Designing an antibody against an Hpt domain

A largely helical protein surface poses a mixed chemical problem: greasy side chains lie beside charged and polar ones, and a binder must cover the former without stripping water from the latter and leaving them unpaired. Here the target is an Hpt domain-containing protein from Desulfobulbus sp., and the binder is an antibody Fv. All structures and outcomes are computed, not measured, and may be mistaken.

Target sequence: MKGQTYRQTIRDHLASAYLLTEEKIDAVLPAFLDTLLAHMLRLEKNLADNDLEQLAKSGHVLKGALLNLGLHELADMAHAIEQCCATPATVPELPQQVSRLRTEIASFTRQAPRRTKQR

Starting design: VH: EVQLVESGGGVVQPGRSLRLSCAASGFELRFYHMHWVRQAPGKGPEWVAVIYTTGRYKHSADSVKGRFTISRDNSFNTLYLQMNSLGPEDTAVYYCAREEFLYAEGILVTLLDFWGQGTLVTVSS VL: QSVLTQPPSVSGAPGQRVTISCTGSSSKIGGGNSFHWYQQLPGRAPKLLIFDNNKRPSGVPDRFSGSKSGTSASLAITGLQTEDEAYYYCQSYLFFFLEVVFGGGTKVTVL

A model of the two together, with the target as the first chain:
């Protein structure tokens, strides 16, 4: 349910903001989702490495990728992660914030649409 | 240090197949989209194909579609290009290249930030 | 019709300024597209020289600069040196077509 809502938000954004047809959206959406997942994986690696400078940079890039897809609420979560990197007192919140963002992104990226072969 | 090393080039007759490899070091391949780019003698680069991080999605130039297949093995940090039905027009130096993403000017921008040294493929009778 | 068109060659004496144009087809290059530039020394792979229109990677001298105007880009080399003799390629990314396109290249000759 929530992942379907995110996917529809992306489709509406690509159609209205970039004037893409449904055919073009279908052709490019899997690539955009794979790119978003790549940014999420890099964010998680930087957290695991305790590299705050790279974590902030990867959070900034992830925010941009989310904005390009029209996912403003998720972009706000990526922005909060970026701000936590700049604010020493909030650094202990980073694991939970990254985990929350991953959960939301996973809800619409872990299942790629594929034509099911019948018969 | 980021390095990309291509191998598998050589001289082959028209109609034959060849498989190129690209060994990556200094970074984990699984975090990056990867490309093949070729350059015929005396000409500029020509994009050949891209494969996305998981290997699930890939896209190739019309000039090679149906004949070339890009693939990756993230556990061995290696990129591949299977080239079938080779003709003289496929003679080129083949490079693998890493794609990097930047957020700039309100747009997500992509670039090929590191290239290997290339491997020469010659298709000749 | 090339999507990105560059002059085949430019030349200059040491110390001079040269510029290389990269003219994009307005039907295929959007006004928001970024341009990158690569330097290719003889016998070597292309190396990133300028990215995102006007940014230099670490290690690239500030005598190299780039600019963009609409669907076209320009690379400038000031204080031309003999080691700058190379081929220079512009590149754009066709975001909505998921394709990378290169210019045909410009040979810079140092007289």
């Amino acid at each position: 349910m929530k992942g379907q809502t995110y996917r529809q938000t992306i489709r509406d954004h690509l159609a209205s903001a970039y004037l893409l047809t449904e055919e073009k959206i279908d052709a490019v959406l899997p690539a955009f989702l794979d790119t978003l997942l790549a940014h999420m994986l890099r964010l998680e690696k930087n957290l695991a490495d305790n590299d705050l400078e790279q974590l902030a940079k990867s959070g900034h890039v992830l925010k941009g990728a989310l904005l390009n897809l029209g996912l403003h609420e998720l972009a706000d979560m990526a922005h909060a992660i970026e701000q936590c990197c700049a604010t020493p007192a909030t650094v202990p919140e980073l694991p939970q914030q990254v985990s929350r963002l991953r959960t939301e992104i996973a809800s619409f990226t872990r299942q790629a649409p594929r034509r099911t072969k019948q018969r | 240090e980021v390095q990309l090393v291509e191998s598998g080039g050589g001289v082959v007759q028209p109609g034959r197949s060849l498989r190129l490899s690209c060994a990556a070091s200094g970074f984990e391949l699984r975090f990056y989209h990867m490309h093949w780019v070729r350059q015929a003698p005396g000409k500029g680069p020509e994009w050949v194909a891209v494969i996305y991080t998981t290997g699930r999605y890939k896209h190739s130039a019309d000039s090679v579609k149906g004949r070339f297949t890009i693939s990756r093995d993230n556990s061995f940090n290696t990129l591949y290009l299977q080239m079938n039905s080779l003709g003289p027009e496929d003679t080129a130096v083949y490079y693998c290249a890493r794609e990097e993403f930047l957020y700039a000017e309100g747009i997500l921008v992509t670039l090929l930030d590191f290239w290997g040294q290339g491997t020469l493929v010659t298709v000749s009778s | 019709q090339s999507v990105l068109t560059q002059p085949p060659s430019v030349s200059g004496a040491p110390g001079q300024r040269v510029t290389i144009s990269c003219t994009g087809s307005s039907s295929k290059i959007g006004g928001g597209n970024s341009f990158h530039w690569y330097q290719q020394l003889p016998g070597r792979a292309p190396k990133l020289l300028i990215f995102d229109n006007n940014k230099r990677p670490s290690g690239v001298p500030d005598r190299f600069s780039g600019s963009k105007s609409g669907t076209s880009a320009s690379l400038a080399i000031t204080g031309l040196q003999t080691e700058d003799e190379a081929y220079y390629y512009c590149q754009s990314y066709l975001f909505f077509f998921l394709e990378v396109v290169f210019g045909g290249g410009t040979k810079v000759t140092v007289l």

Numbering is sequential along each chain. Antibody residues are marked heavy-chain or light-chain, and all others belong to the target. The starting design, which the model cannot place reliably on the target, is the first running best.

1. What follows from heavy-chain L108V in CDR-H3 and light-chain L98Y in CDR-L3? The design ranks lower than the start. One leucine shrinks and the other becomes aromatic, but neither complex is modelled reliably enough for contacts to explain the drop.

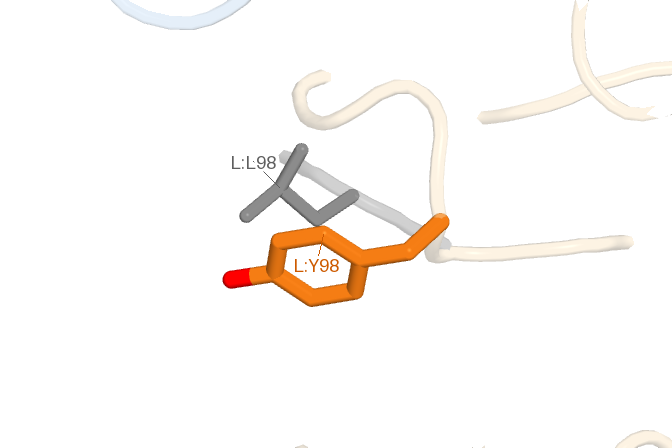
Light-chain L98Y, with the old binder laid onto the new pose; close-ups show old side chains in gray, new ones in orange and target residues in blue, though none is near enough here. Dashes in these pictures mark polar contacts in a single prediction; the description keeps to bonds found in a majority of the models.

2. How do heavy-chain Y103A and G106N, both in CDR-H3, fare? By the model, this design is less likely to bind than the start. Losing a ring and a flexible glycine could reshape the loop, though no dependable pose shows this.

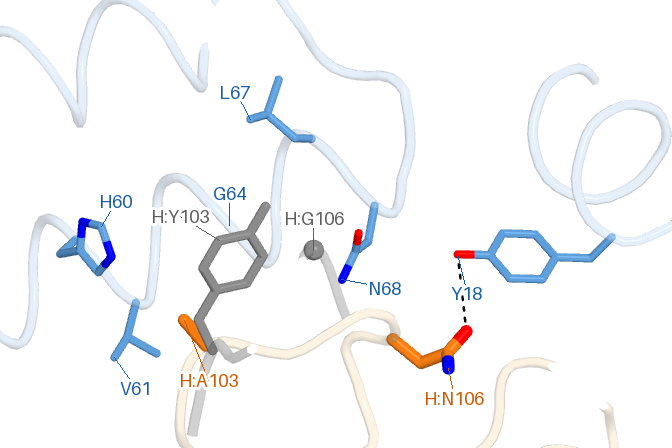
Heavy-chain Y103A and G106N with target Y18, V61, G64 and N68.

3. What about heavy-chain Y32E in CDR-H1 with T54N in CDR-H2? The pair ranks lower. An acid replaces a ring and an amide replaces a small alcohol, but their partners on the target remain unknown.

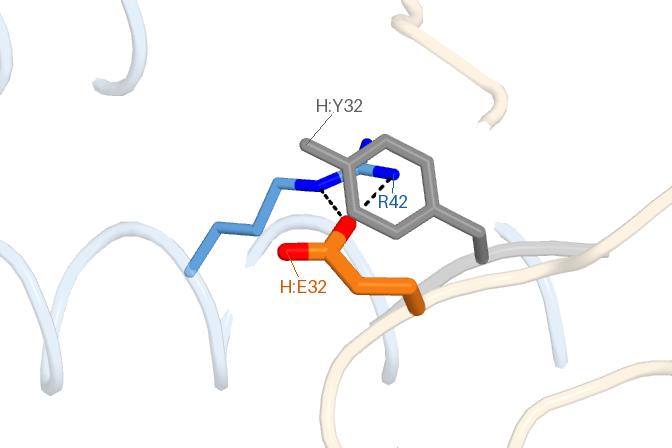
Heavy-chain Y32E beside target R42.

4. Where does heavy-chain T54N lead when paired with R56W in the same loop? It leads to a lower rank than the start. CDR-H2 trades a positive charge for a bulky ring, and the placement is too uncertain to supply a reason.

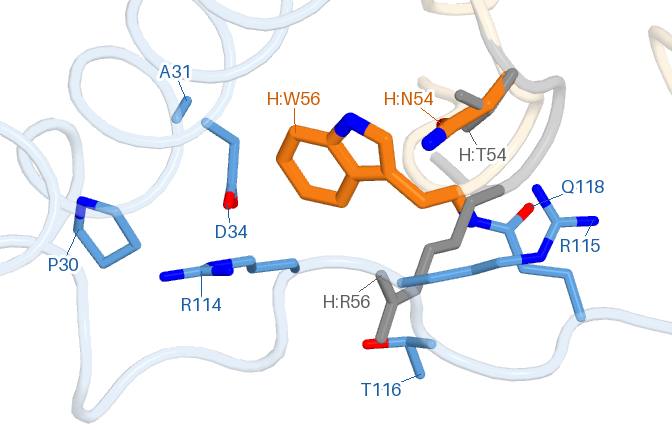
Heavy-chain R56W and T54N near target P30, A31, D34 and R114, with the old binder laid onto the new pose.

5. What happens with heavy-chain F31W in CDR-H1 and R56V in CDR-H2? Binding is less likely, by the model, and the start remains the running best. Without trustworthy contacts, neither the larger ring nor the lost charge can be blamed.

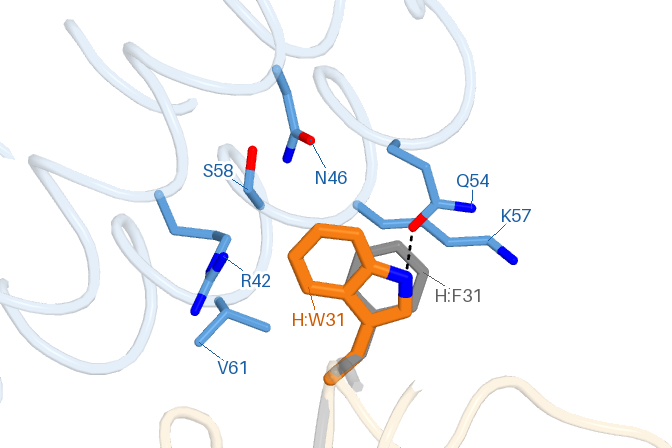
Heavy-chain F31W near target R42, N46, K57 and V61, with the old binder laid onto the new pose.

6. How does heavy-chain T54N do alongside heavy-chain L108N? The design ranks about level with the start and is not kept. It can now be placed, with heavy-chain N54 grazing D34 and heavy-chain N108 grazing N68. Such marginal contacts may add too little to matter.

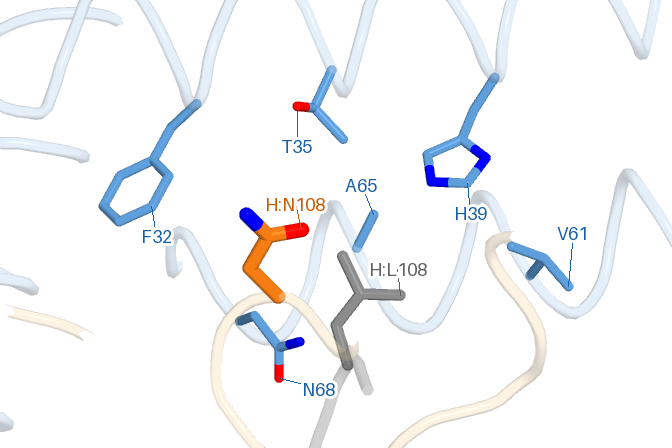
Heavy-chain L108N with target F32, T35, A65 and N68.

7. What comes of light-chain F97W and L98N in CDR-L3? This design ranks below the start. It enlarges one hydrophobic side chain and makes its neighbor polar, with no reliable pose to explain the result.

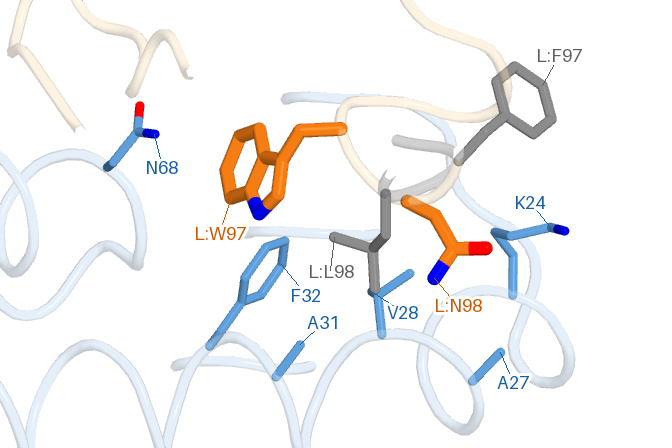
Light-chain F97W and L98N with target K24, V28, A31 and F32.

8. What is the effect of heavy-chain T53V in CDR-H2 and L108D in CDR-H3? The design ranks far higher and becomes the running best. Heavy-chain V53 rests against A38, while heavy-chain D108 only skims A65 and N68. Valine has a methyl where threonine has a hydroxyl, which plausibly suits the nonpolar alanine. Still, the mutations come together, and there are no reliable earlier contacts to compare.

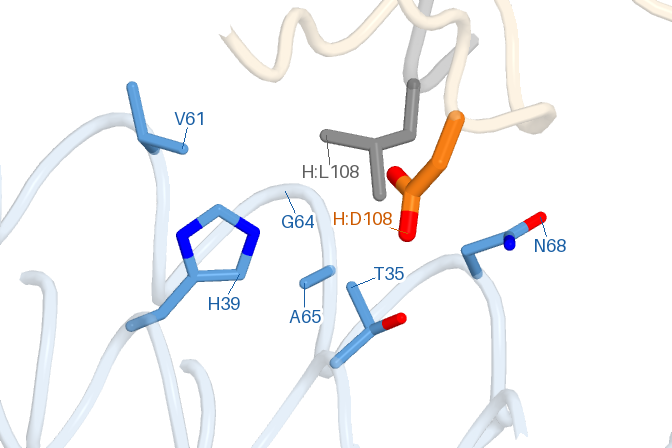
Heavy-chain L108D with target H39, V61, A65 and N68.

9. How does heavy-chain R30L in CDR-H1 fare alone? It ranks lower and is dropped. The arginine merely brushes L41, yet with leucine the complex is no longer placed with confidence. That faint contact does not explain the loss; perhaps the position needs a polar side chain.

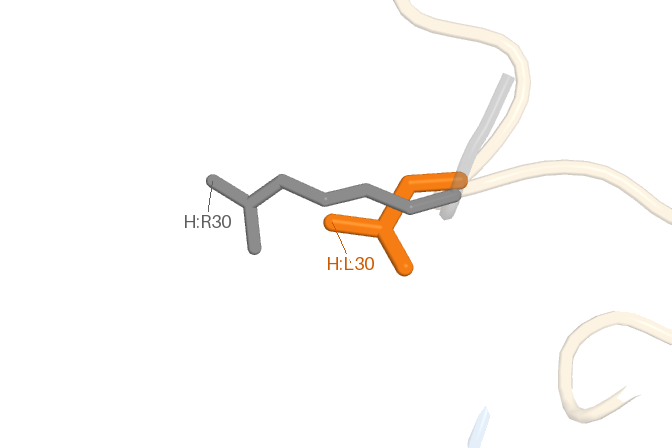
Heavy-chain R30L, with no target residue near enough to draw.

10. What do heavy-chain F31Y in CDR-H1 and Y57F in CDR-H2 bring? The design is more likely to bind, by the model, and both are kept. Heavy-chain F31 lies against L41, R42 and K45, with a backbone hydrogen bond to R42; the tyrosine retains only the packing on L41 and K45. Heavy-chain position 57 exchanges packing on A31 for glancing contact with P30 and D34. These local changes do not explain the gain, but light-chain F96 newly meets F32, so a shift in overall fit may contribute.

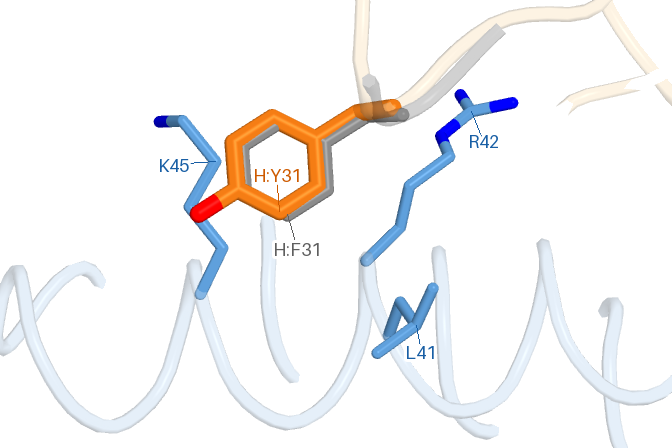
Heavy-chain F31Y with target L41, R42 and K45.

11. What results from heavy-chain Y52K and R56Q in CDR-H2? The design ranks lower, leaving the running best unchanged. The lysine keeps the tyrosine's contacts with A31 and D34 and adds a hydrogen bond to T35, while heavy-chain V53 gains a backbone hydrogen bond to D34. Heavy-chain position 56 shifts its faint contact from D34 to Q111, and light-chain F96 leaves F32. The added bonds may not repay the lost aromatic packing.

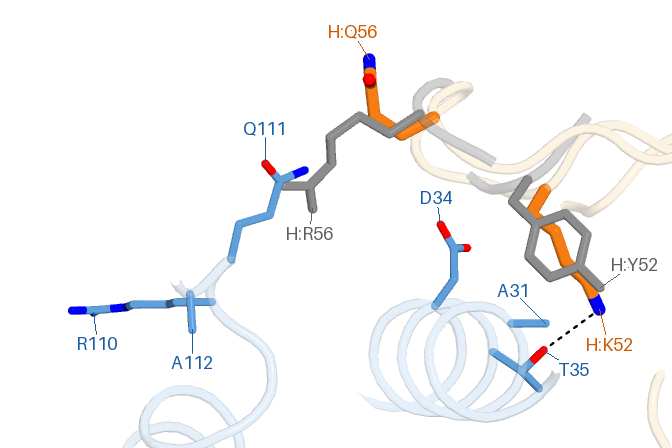
Heavy-chain Y52K and R56Q with target A31, D34, T35 and Q111.

12. What does heavy-chain F101N do in CDR-H3? It ranks higher and is carried forward. The phenylalanine presses against T35 and H39, whereas the asparagine keeps only H39. This mutation stands alone, so the gain is its own: a small amide probably suits these polar neighbors better than a large greasy ring.

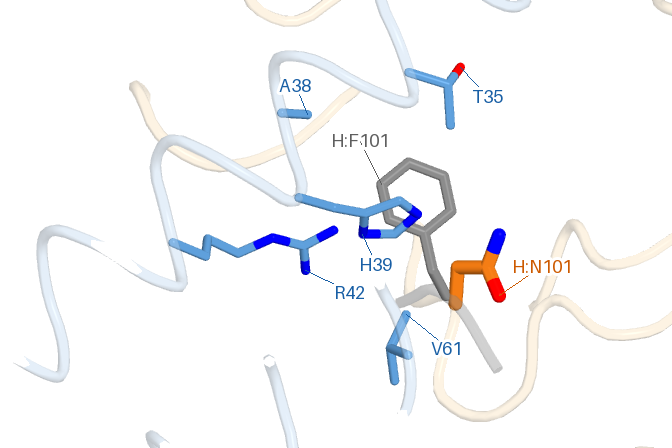
Heavy-chain F101N with target T35, A38, H39 and R42.

13. How do heavy-chain T54S in CDR-H2 and I107F in CDR-H3 compare with the running best? By the model they make binding more likely, and both stay. Serine gives up threonine's packing on D34 but keeps the hydrogen bond and adds one involving the backbone. Phenylalanine, like isoleucine, sits against Y18, where its broad ring may fit better. Heavy-chain V53 also reaches L37, and heavy-chain N101 reaches T35. Neither mutation can be credited separately.

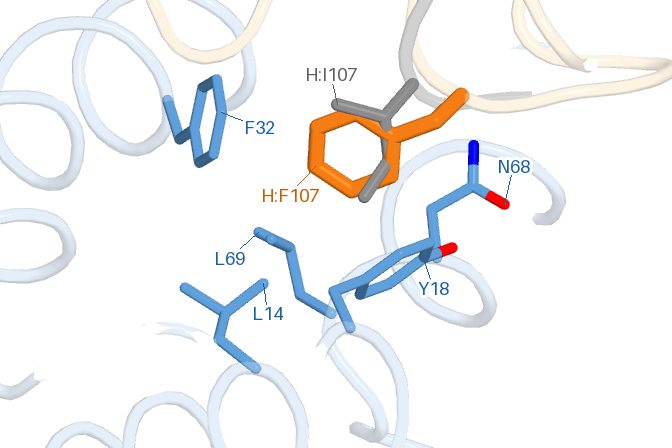
Heavy-chain I107F with target L14, Y18, F32, N68 and L69.

14. What happens with heavy-chain L111Y in CDR-H3 and light-chain F96E in CDR-L3? The design ranks higher and becomes the running best. Heavy-chain position 111 makes no lasting target contact before or after. Light-chain F96 lies against Y18 and L20, with a backbone hydrogen bond to K24; the glutamate instead packs against L20 and K24. Opposite charges may help, although no salt bridge is modelled. Heavy-chain N101 trades packing on T35 for a hydrogen bond to H39, and heavy-chain Y103 leaves G64, meets F32 and hydrogen-bonds to T35. Either mutation could underlie this resettling.

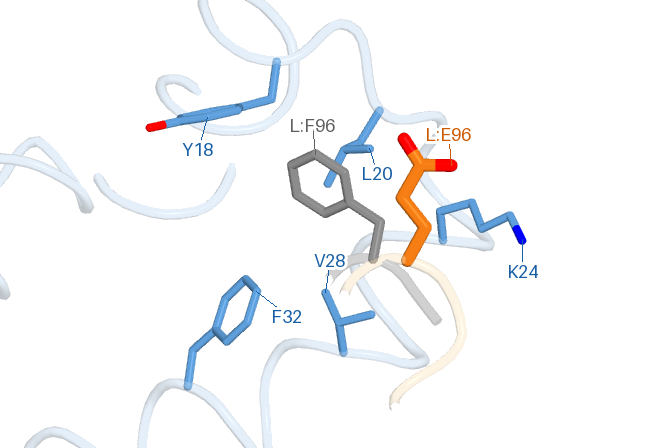
Light-chain F96E with target Y18, L20, K24, V28 and F32.

Design 14 is the overall best, ranking far above the start with a confidently predicted interface. It carries heavy-chain F31Y, T53V, T54S, Y57F, F101N, I107F, L108D and L111Y, plus light-chain F96E.

Final design: VH: EVQLVESGGGVVQPGRSLRLSCAASGFELRYYHMHWVRQAPGKGPEWVAVIYVSGRFKHSADSVKGRFTISRDNSFNTLYLQMNSLGPEDTAVYYCAREENLYAEGFDVTYLDFWGQGTLVTVSS VL: QSVLTQPPSVSGAPGQRVTISCTGSSSKIGGGNSFHWYQQLPGRAPKLLIFDNNKRPSGVPDRFSGSKSGTSASLAITGLQTEDEAYYYCQSYLFEFLEVVFGGGTKVTVL

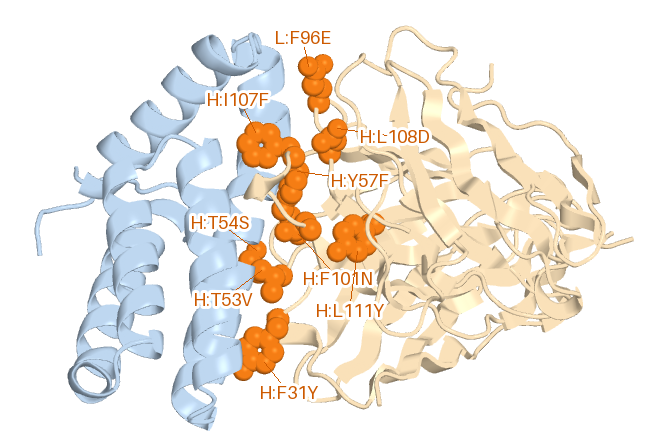
The whole final complex, with the target pale blue, the binder pale orange and side chains that differ from the start as orange spheres.

The predictions favor aromatic and aliphatic side chains over this target's nonpolar patches. Heavy-chain F107 lies among L14, Y18, F32, N68 and L69, and heavy-chain Y103 covers F32, T35 and A65. Compact heavy-chain V53 fits against L37 and A38, the rings of heavy-chain Y52 and F57 meet A31, and heavy-chain Y31 spans L41, R42 and K45. Light-chain F95, F97 and L98 extend the packing across L20, K24, V28 and A31.

At polar spots, they favor matching partners: a small hydroxyl at heavy-chain 54 for D34, an amide at heavy-chain 101 for H39, heavy-chain H33 and Y103 for T35, and heavy-chain E100 for a salt bridge with R42. An acid also appears to suit light-chain 96, beside K24. Several of these preferences rest on modelled contacts or paired mutations only.

The clearest things to avoid are leucine at heavy-chain 30 and phenylalanine at heavy-chain 101, each judged from a single change. Replacing heavy-chain Y32, Y52, R56 or Y103, or light-chain F97 or L98, also accompanies lower ranks, though always alongside another mutation.